# Designing a minibinder against a BFN domain-containing protein

Target, a BFN domain-containing protein: MAVRVKARVRSGGNEIIGYALVNSGYETDSPELLVPSEMAEALGVYPNVKEAVVERYRAVGGSEVRMLRLREAGEVEVLAEGRSSQPVRCDLVVSEGEDELIISDKLASKLGIVIIDPGEGVWCFRDELGKRERR

Starting binder: DEAEEERLREIARRMFRFYRRREDRISFEEFVSPRRIRRFFPADQAERIIRFMEEFYREYERERAQ

Predicted complex (target, then binder):
Amino acid sequence: MAVRVKARVRSGGNEIIGYALVNSGYETDSPELLVPSEMAEALGVYPNVKEAVVERYRAVGGSEVRMLRLREAGEVEVLAEGRSSQPVRCDLVVSEGEDELIISDKLASKLGIVIIDPGEGVWCFRDELGKRERR
Amino acid sequence: DEAEEERLREIARRMFRFYRRREDRISFEEFVSPRRIRRFFPADQAERIIRFMEEFYREYERERAQ
């Protein structure tokens, strides 16, 4: 389970380019990107979170994890050899408990990502299915 | 190019300020977490960001020694 894609993430006039995990089974009501605290800082969204919604989640083992949801605050574009995806607007969910960017199922769907072989990290864009594979 | 270099410097500056707010500093590697930076960013960007952070850390150490 290790499809990772290079992504451009934009927010508030700033951008970063980094790797994001495509997590099958990360189900949400809307497209969202899970963002570690230091990546949120790199992107310039901390401490500018006055409109943030604080959400509390129970982690495995029973501990409480706090996350800050910034609705519609981000825009994500997958960067691949020779092309990129359409940019997709999404929530940014900032967590101190995570150590990588994570793309939700709904965000992956809108980015056009198809997981082919998660054990080998193989994926493609939906319009490339049967034609090209990427790592 | 100059624009990309400045972008990476600003990223490094913001992340350094984030790490700076922590009070427990043992070493550069524990202070700025180069291993995590290399995990987050493409290799060429990661190394440039780390070099900017080394500059910021060295300046920070000089300020502390005063």

All structures and binding outcomes here are computed, not measured.

## Helix 3 and the loop after it

The binder's Arg39, in helix 3, forms a salt bridge with the target's Glu100 but also sits near the target's like-charged Arg4. Does Arg39 to Val give better affinity than the starting binder, our template? No, predicted affinity is far poorer, and the template stays. The candidate has no reliable bound structure, suggesting that the salt bridge outweighs any repulsion.

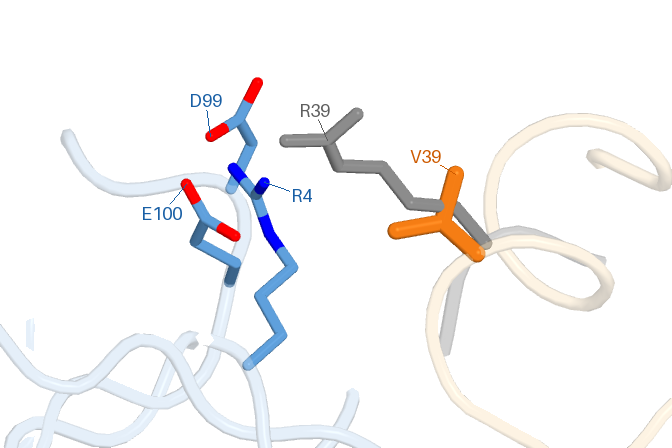
Arg39 to Val laid onto the template's pose near target Arg4, Asp99 and Glu100, with the old side chain gray, the new one orange and target residues blue. Dashes in these pictures mark polar contacts in a single prediction; the text counts only contacts that most of the models share.

Next door, Phe40 rests on the target's Pro36, Glu38, Met39 and Asp99 and makes a backbone hydrogen bond with the target's Tyr19. Does Phe40 to Tyr weaken or strengthen the association? Neither, in the prediction, so Phe stays. Tyrosine keeps those contacts, reaches target Glu100, and hydrogen bonds to Glu38 and the Asp99 backbone. The new bonds may only repay the cost of taking polar groups out of water.

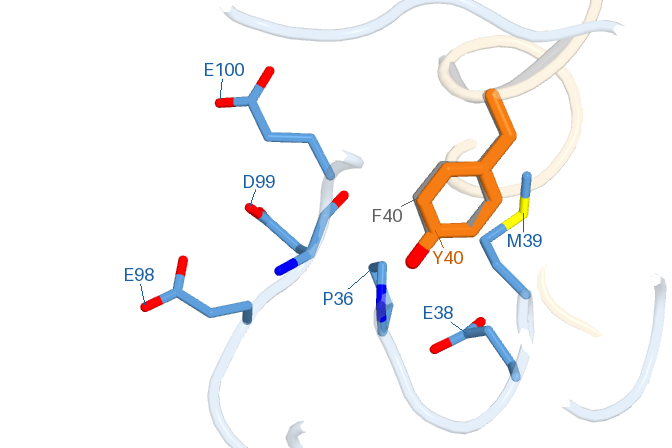
Phe40 to Tyr, with target Pro36, Glu38, Met39, Asp99 and Glu100.

In the following loop, Phe41 leans against the target's Met39. After Phe41 to Arg, does the binder hold on more or less avidly? Much less avidly, the modelling suggests. No convincing complex emerges, probably because a charged side chain is a poor partner for oily methionine.

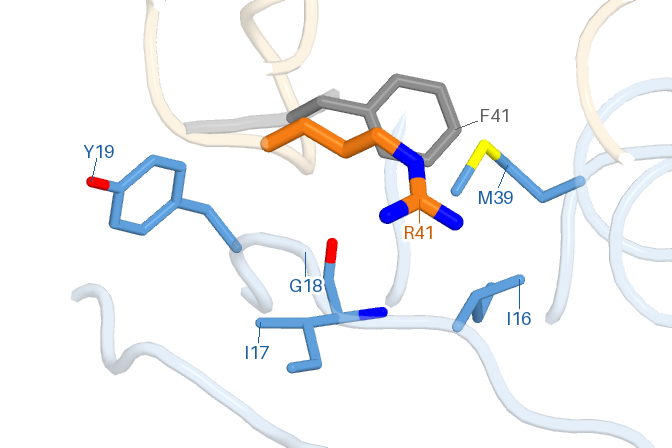
Phe41 to Arg laid onto the template's pose, with target Ile16, Ile17, Tyr19 and Met39.

Back at the salt bridge to the target's Glu100, does Arg39 to Tyr improve on the template? No, computed affinity is far poorer, and the binding geometry is uncertain. Neither a small nor a large neutral residue replaces arginine, which points to its charge as the useful feature.

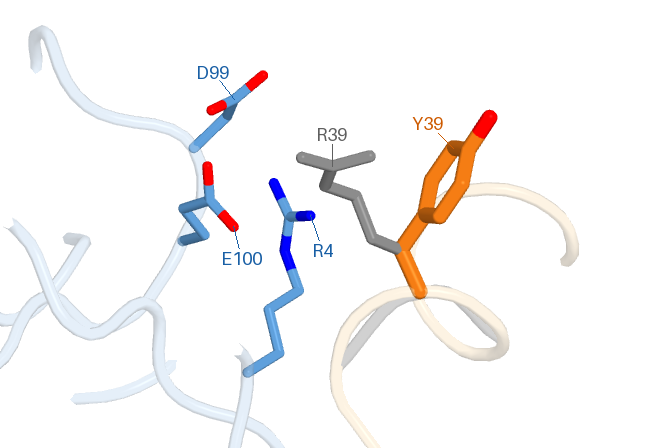
Arg39 to Tyr laid onto the template's pose, with target Arg4, Asp99 and Glu100.

## The end of helix 1 and the periphery

The binder's own Tyr19, in helix 1, touches the target's Glu38 and hydrogen bonds to it. Does Tyr19 to Phe weaken or strengthen the association? It is predicted to weaken it, leaving no dependable pose. Only a hydroxyl is removed, so that group may help this template settle against the acidic side chain.

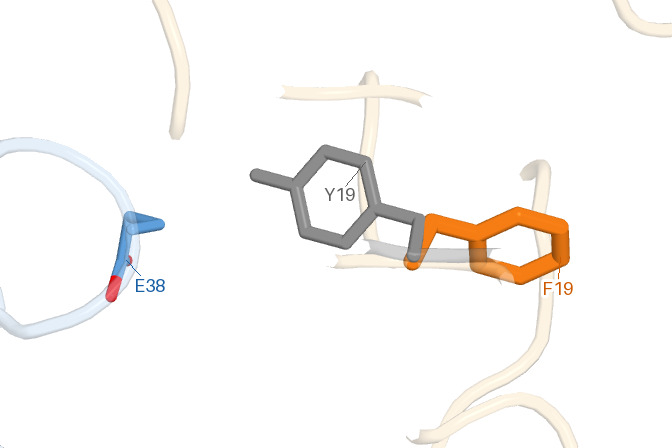
Binder Tyr19 to Phe, with target Glu38.

Further along, Arg22 has no lasting contact with the target. After Arg22 to His, is binding more or less avid? Far more avid, by the prediction, and this candidate becomes the template.

His22 makes no steady contact either, but the interface shifts. Binder Arg7, Met15 and Arg21 gain packing on target Ile17, Met39 and Pro47, respectively. Binder Phe40 leaves target Glu38, and Pro42 leaves target Ile17. The binder's Tyr19 also loses its hydrogen bond to Glu38, so that bond is not essential. The benefit is presumably indirect, and the contacts alone do not explain it.

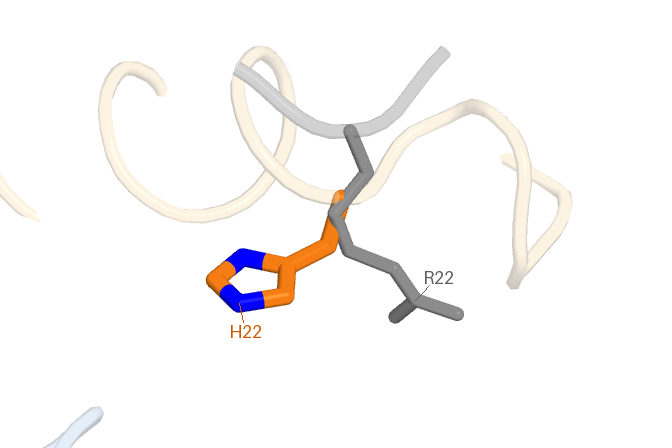
Arg22 to His, with no target residue close enough to draw.

Arg51, in helix 4, also lacks a steady partner on the target. Does Arg51 to Ala give better affinity than the new template? No, predicted affinity is about equal, and Arg stays. Alanine likewise stays clear of the target, and losing binder Arg7's contact with target Ile17 seems to cost little.

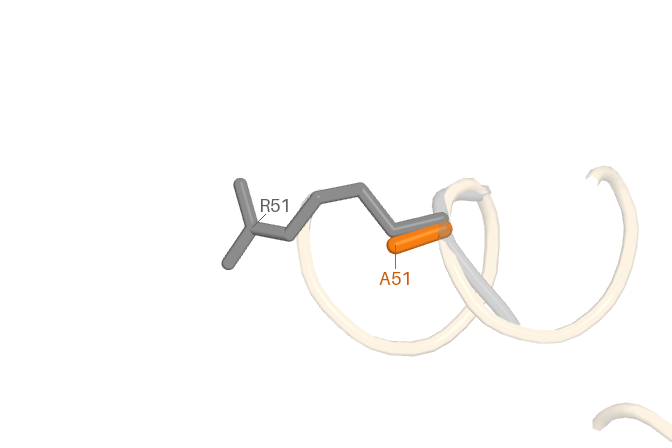
Arg51 to Ala, with no target residue close enough to draw.

## The loop and the middle helices

The loop's Pro42 sits against the target's Tyr19. Does Pro42 to Tyr weaken or strengthen the association? It weakens it greatly in the model. The new ring lies on target Lys6 and Ile17 instead. Binder Arg14 and Phe41 gain contacts, but Arg7 loses its packing and salt bridge with target Glu15. Replacing a compact, rigid residue may reseat the whole binder.

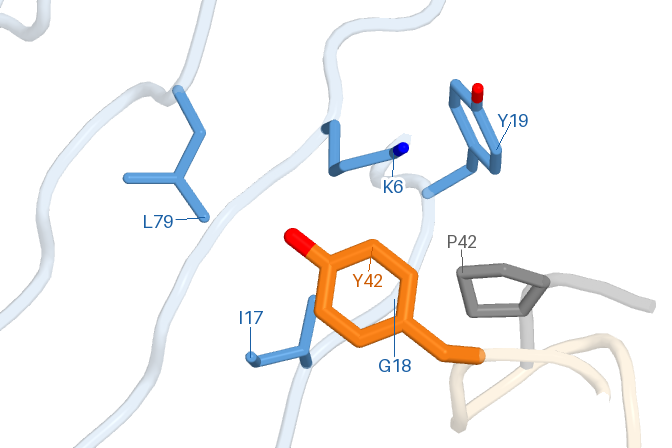
Pro42 to Tyr, with target Lys6, Ile17 and Tyr19.

Arg38, in helix 3, only grazes the target's Tyr19. After Arg38 to Lys, does the binder bind more or less avidly? Apparently neither: computed binding looks unchanged, and Arg stays. Lysine keeps the charge and the same faint contact, as might be expected of a conservative swap at the rim.

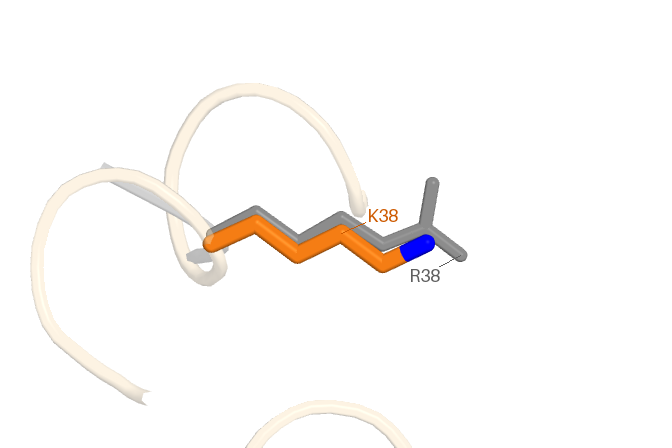
Arg38 to Lys, with no target residue close enough to draw.

Returning to the proline against the target's Tyr19, does Pro42 to Gln raise affinity? No, it is predicted to fall sharply, with no trustworthy bound arrangement. Both an aromatic and a flexible polar replacement fare badly, so proline's restraint on the loop backbone may be what matters.

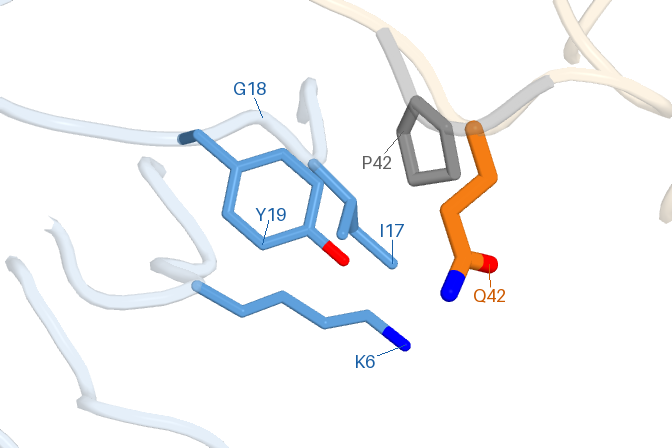
Pro42 to Gln, with target Lys6, Ile17 and Tyr19.

Phe31, in helix 2, lies against the target's Glu38. Does Phe31 to Arg weaken or strengthen the association? The modelled association is much weaker. Despite its opposite charge, arginine finds no steady contact with Glu38. Other contacts reshuffle, with binder Tyr19 gaining Glu38 and Met15 losing it. The ring may help support the binder's fold.

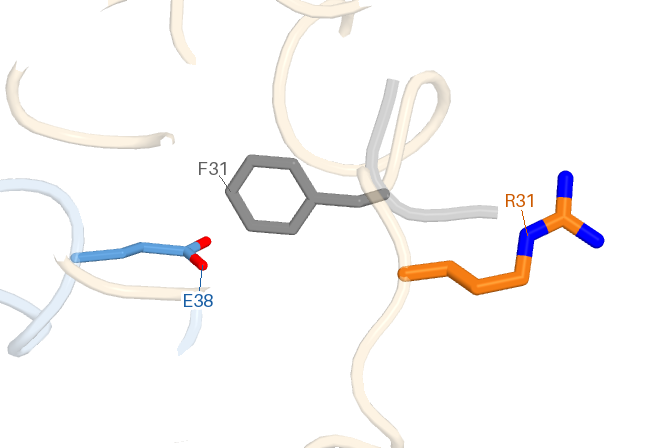
Phe31 to Arg, with target Glu38.

## The face of helix 1 and its surroundings

Phe18, in helix 1, covers Ser37, Glu38 and Glu41 on a target helix. After Phe18 to Trp, is binding more or less avid? More avid, the prediction says, and this candidate becomes the template. Tryptophan keeps that packing and adds a hydrogen bond to Ser37. A broad ring with its own donor plausibly suits this polar patch, even though binder Phe31 eases off target Glu38 and Arg7 off target Ile17.

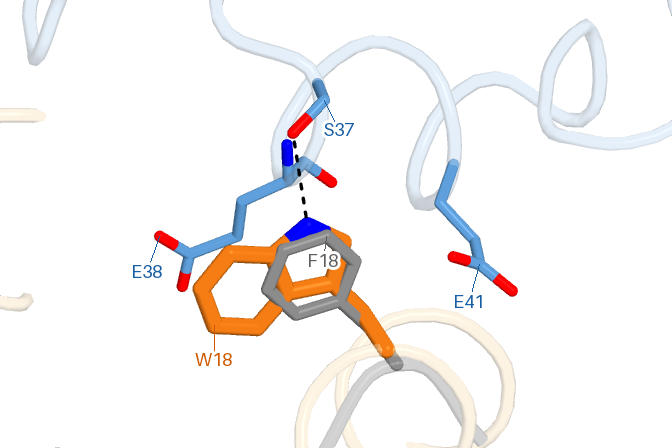
Phe18 to Trp, with target Ser37, Glu38 and Glu41.

In the loop, Phe41 still rests on the target's Met39. Does Phe41 to Thr give better affinity than the template? No, far poorer affinity is predicted. The residue gains a backbone hydrogen bond with target Ile17 but gives up Met39, while binder Arg7, Ile11 and Met15 all lose packing. Together with the arginine result, this suggests a need for hydrophobic bulk.

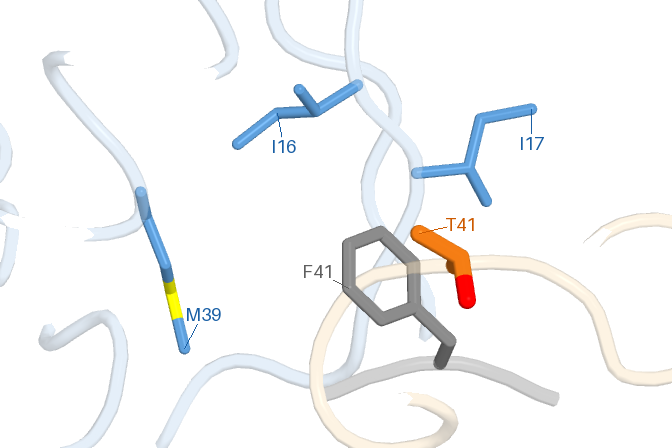
Phe41 to Thr, with target Ile16, Ile17 and Met39.

On helix 1, Arg14 stretches over the target's Glu41 and Ala42 and hydrogen bonds to the Ala42 backbone. Does Arg14 to Gly weaken or strengthen the association? It is expected to weaken it severely, and the binder finds no well-defined position. Glycine removes the side chain and tends to destabilize helices, and either effect could be responsible.

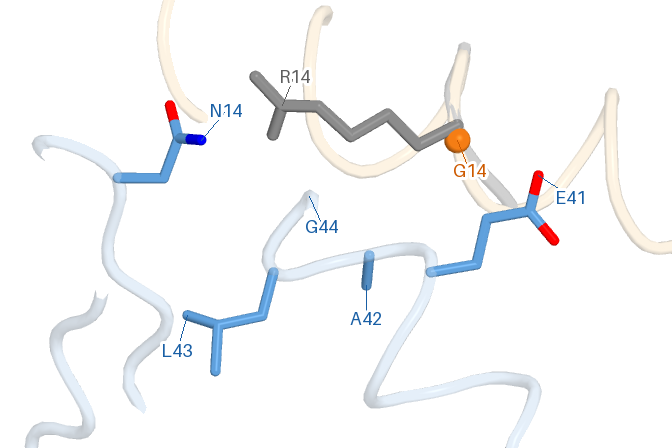
Arg14 to Gly laid onto the template's pose, with target Glu41, Ala42 and Gly44.

A turn earlier, Ile11 nestles against the target's Ile16. After Ile11 to Gln, does the binder bind more or less avidly? Much less avidly, as computed. Glutamine hydrogen bonds to the backbone of target Glu15 and Ala42 but abandons Ile16, and binder Arg21 leaves target Pro47. Polar bonds seem a poor trade for this hydrophobic contact.

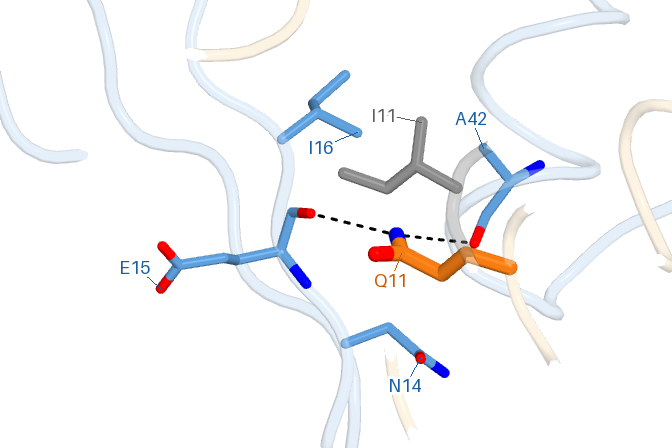
Ile11 to Gln, with target Glu15, Ile16 and Ala42.

Met15 touches the target's Glu38, Met39 and Ala42. Does Met15 to Leu improve affinity? No, predicted affinity is about equal, so Met stays. Leucine keeps Glu38 and Ala42 but misses Met39. Small gains elsewhere, including a hydrogen bond from binder Arg39 to the target's Asp99 backbone, may compensate.

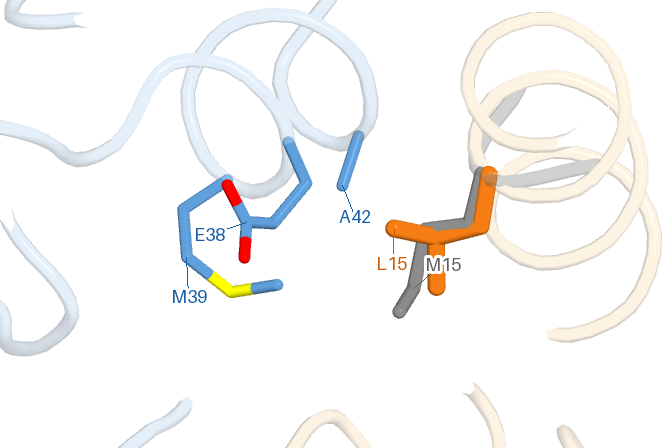
Met15 to Leu, with target Glu38, Met39 and Ala42.

Early in helix 1, Arg7 lies along the target's Glu15 and hydrogen bonds to its backbone. Does Arg7 to Tyr weaken or strengthen the association? It weakens it, according to the model. Tyrosine still touches Glu15, but bonds to the backbone of target Ile17 instead. Losing a positive charge beside a glutamate is a plausible cause.

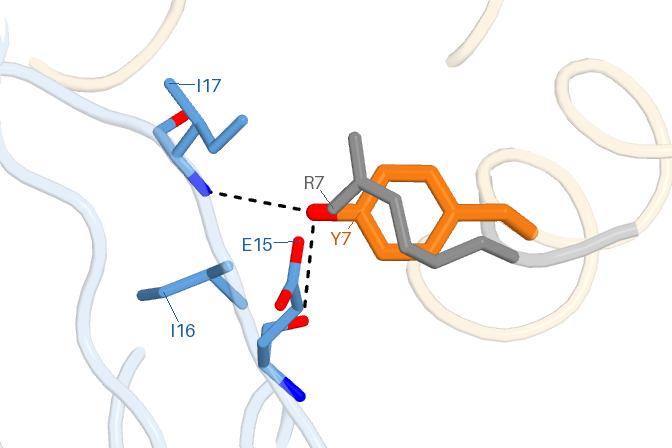
Arg7 to Tyr, with target Glu15, Ile16 and Ile17.

Helix 2's Phe31 now just brushes the target's Glu38. After Phe31 to Tyr, is binding more or less avid? Apparently neither, as the prediction is about the same, and Phe stays. Tyrosine packs against Glu38 and hydrogen bonds to it without clear benefit. Set beside the arginine result, this suggests that the ring matters more than a polar tip.

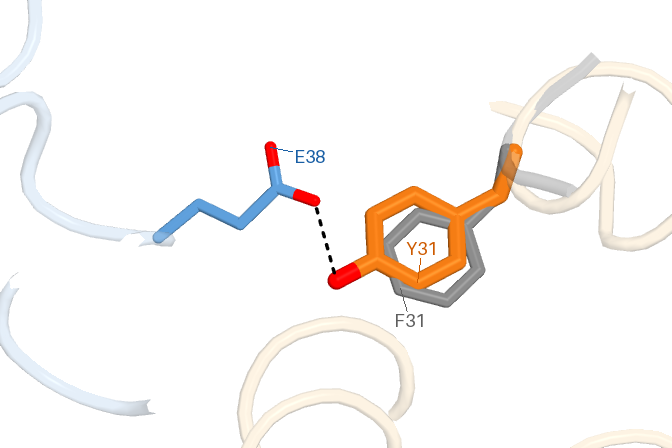
Phe31 to Tyr, with target Glu38.

Arg21, late in helix 1, forms a salt bridge with the target's Glu41 and touches its Pro47. Does Arg21 to Ile give better affinity than the template? No, modelled affinity is far poorer. Isoleucine hardly reaches Glu41 and misses Pro47, so both length and charge probably count.

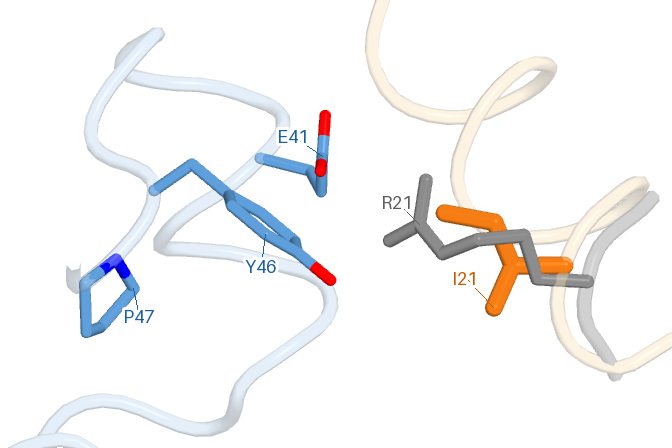
Arg21 to Ile, with target Glu41, Tyr46 and Pro47.

## The whole interface

The best design carries Arg22 to His and Phe18 to Trp. It is predicted to bind far better than the starting binder, with a confidently modelled interface.

Final binder: DEAEEERLREIARRMFRWYRRHEDRISFEEFVSPRRIRRFFPADQAERIIRFMEEFYREYERERAQ

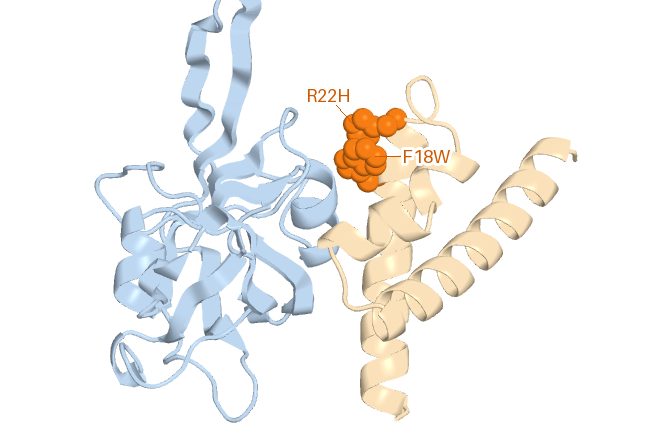
The final complex, with the target pale blue, the binder pale orange and the side chains that differ from the start as orange spheres.

The predictions favor a binder with a hydrophobic center. Binder Ile11 meets target Ile16, while Met15, Phe40 and Phe41 gather around target Met39. Leucine is tolerated at binder position 15, as is tyrosine at 31 or 40. Proline is preferred at 42, against the target's Tyr19, and tryptophan at 18, where it can both pack and hydrogen bond to target Ser37.

Around that center, they favor long, positive side chains facing the target's acids: binder Arg7 by Glu15, Arg14 and Arg21 by Glu41, and Arg39 by Glu100. Binder Arg36 also pairs with target Glu38, though it is never varied. Histidine is favored at binder position 22 despite making no steady contact.

The changes to avoid, on these predictions, are neutral replacements for the tested interface arginines, small polar or charged residues at binder positions 11 and 41, arginine at 31, and loss of the loop proline. An added hydrogen bond looks most useful when the packing around it is preserved.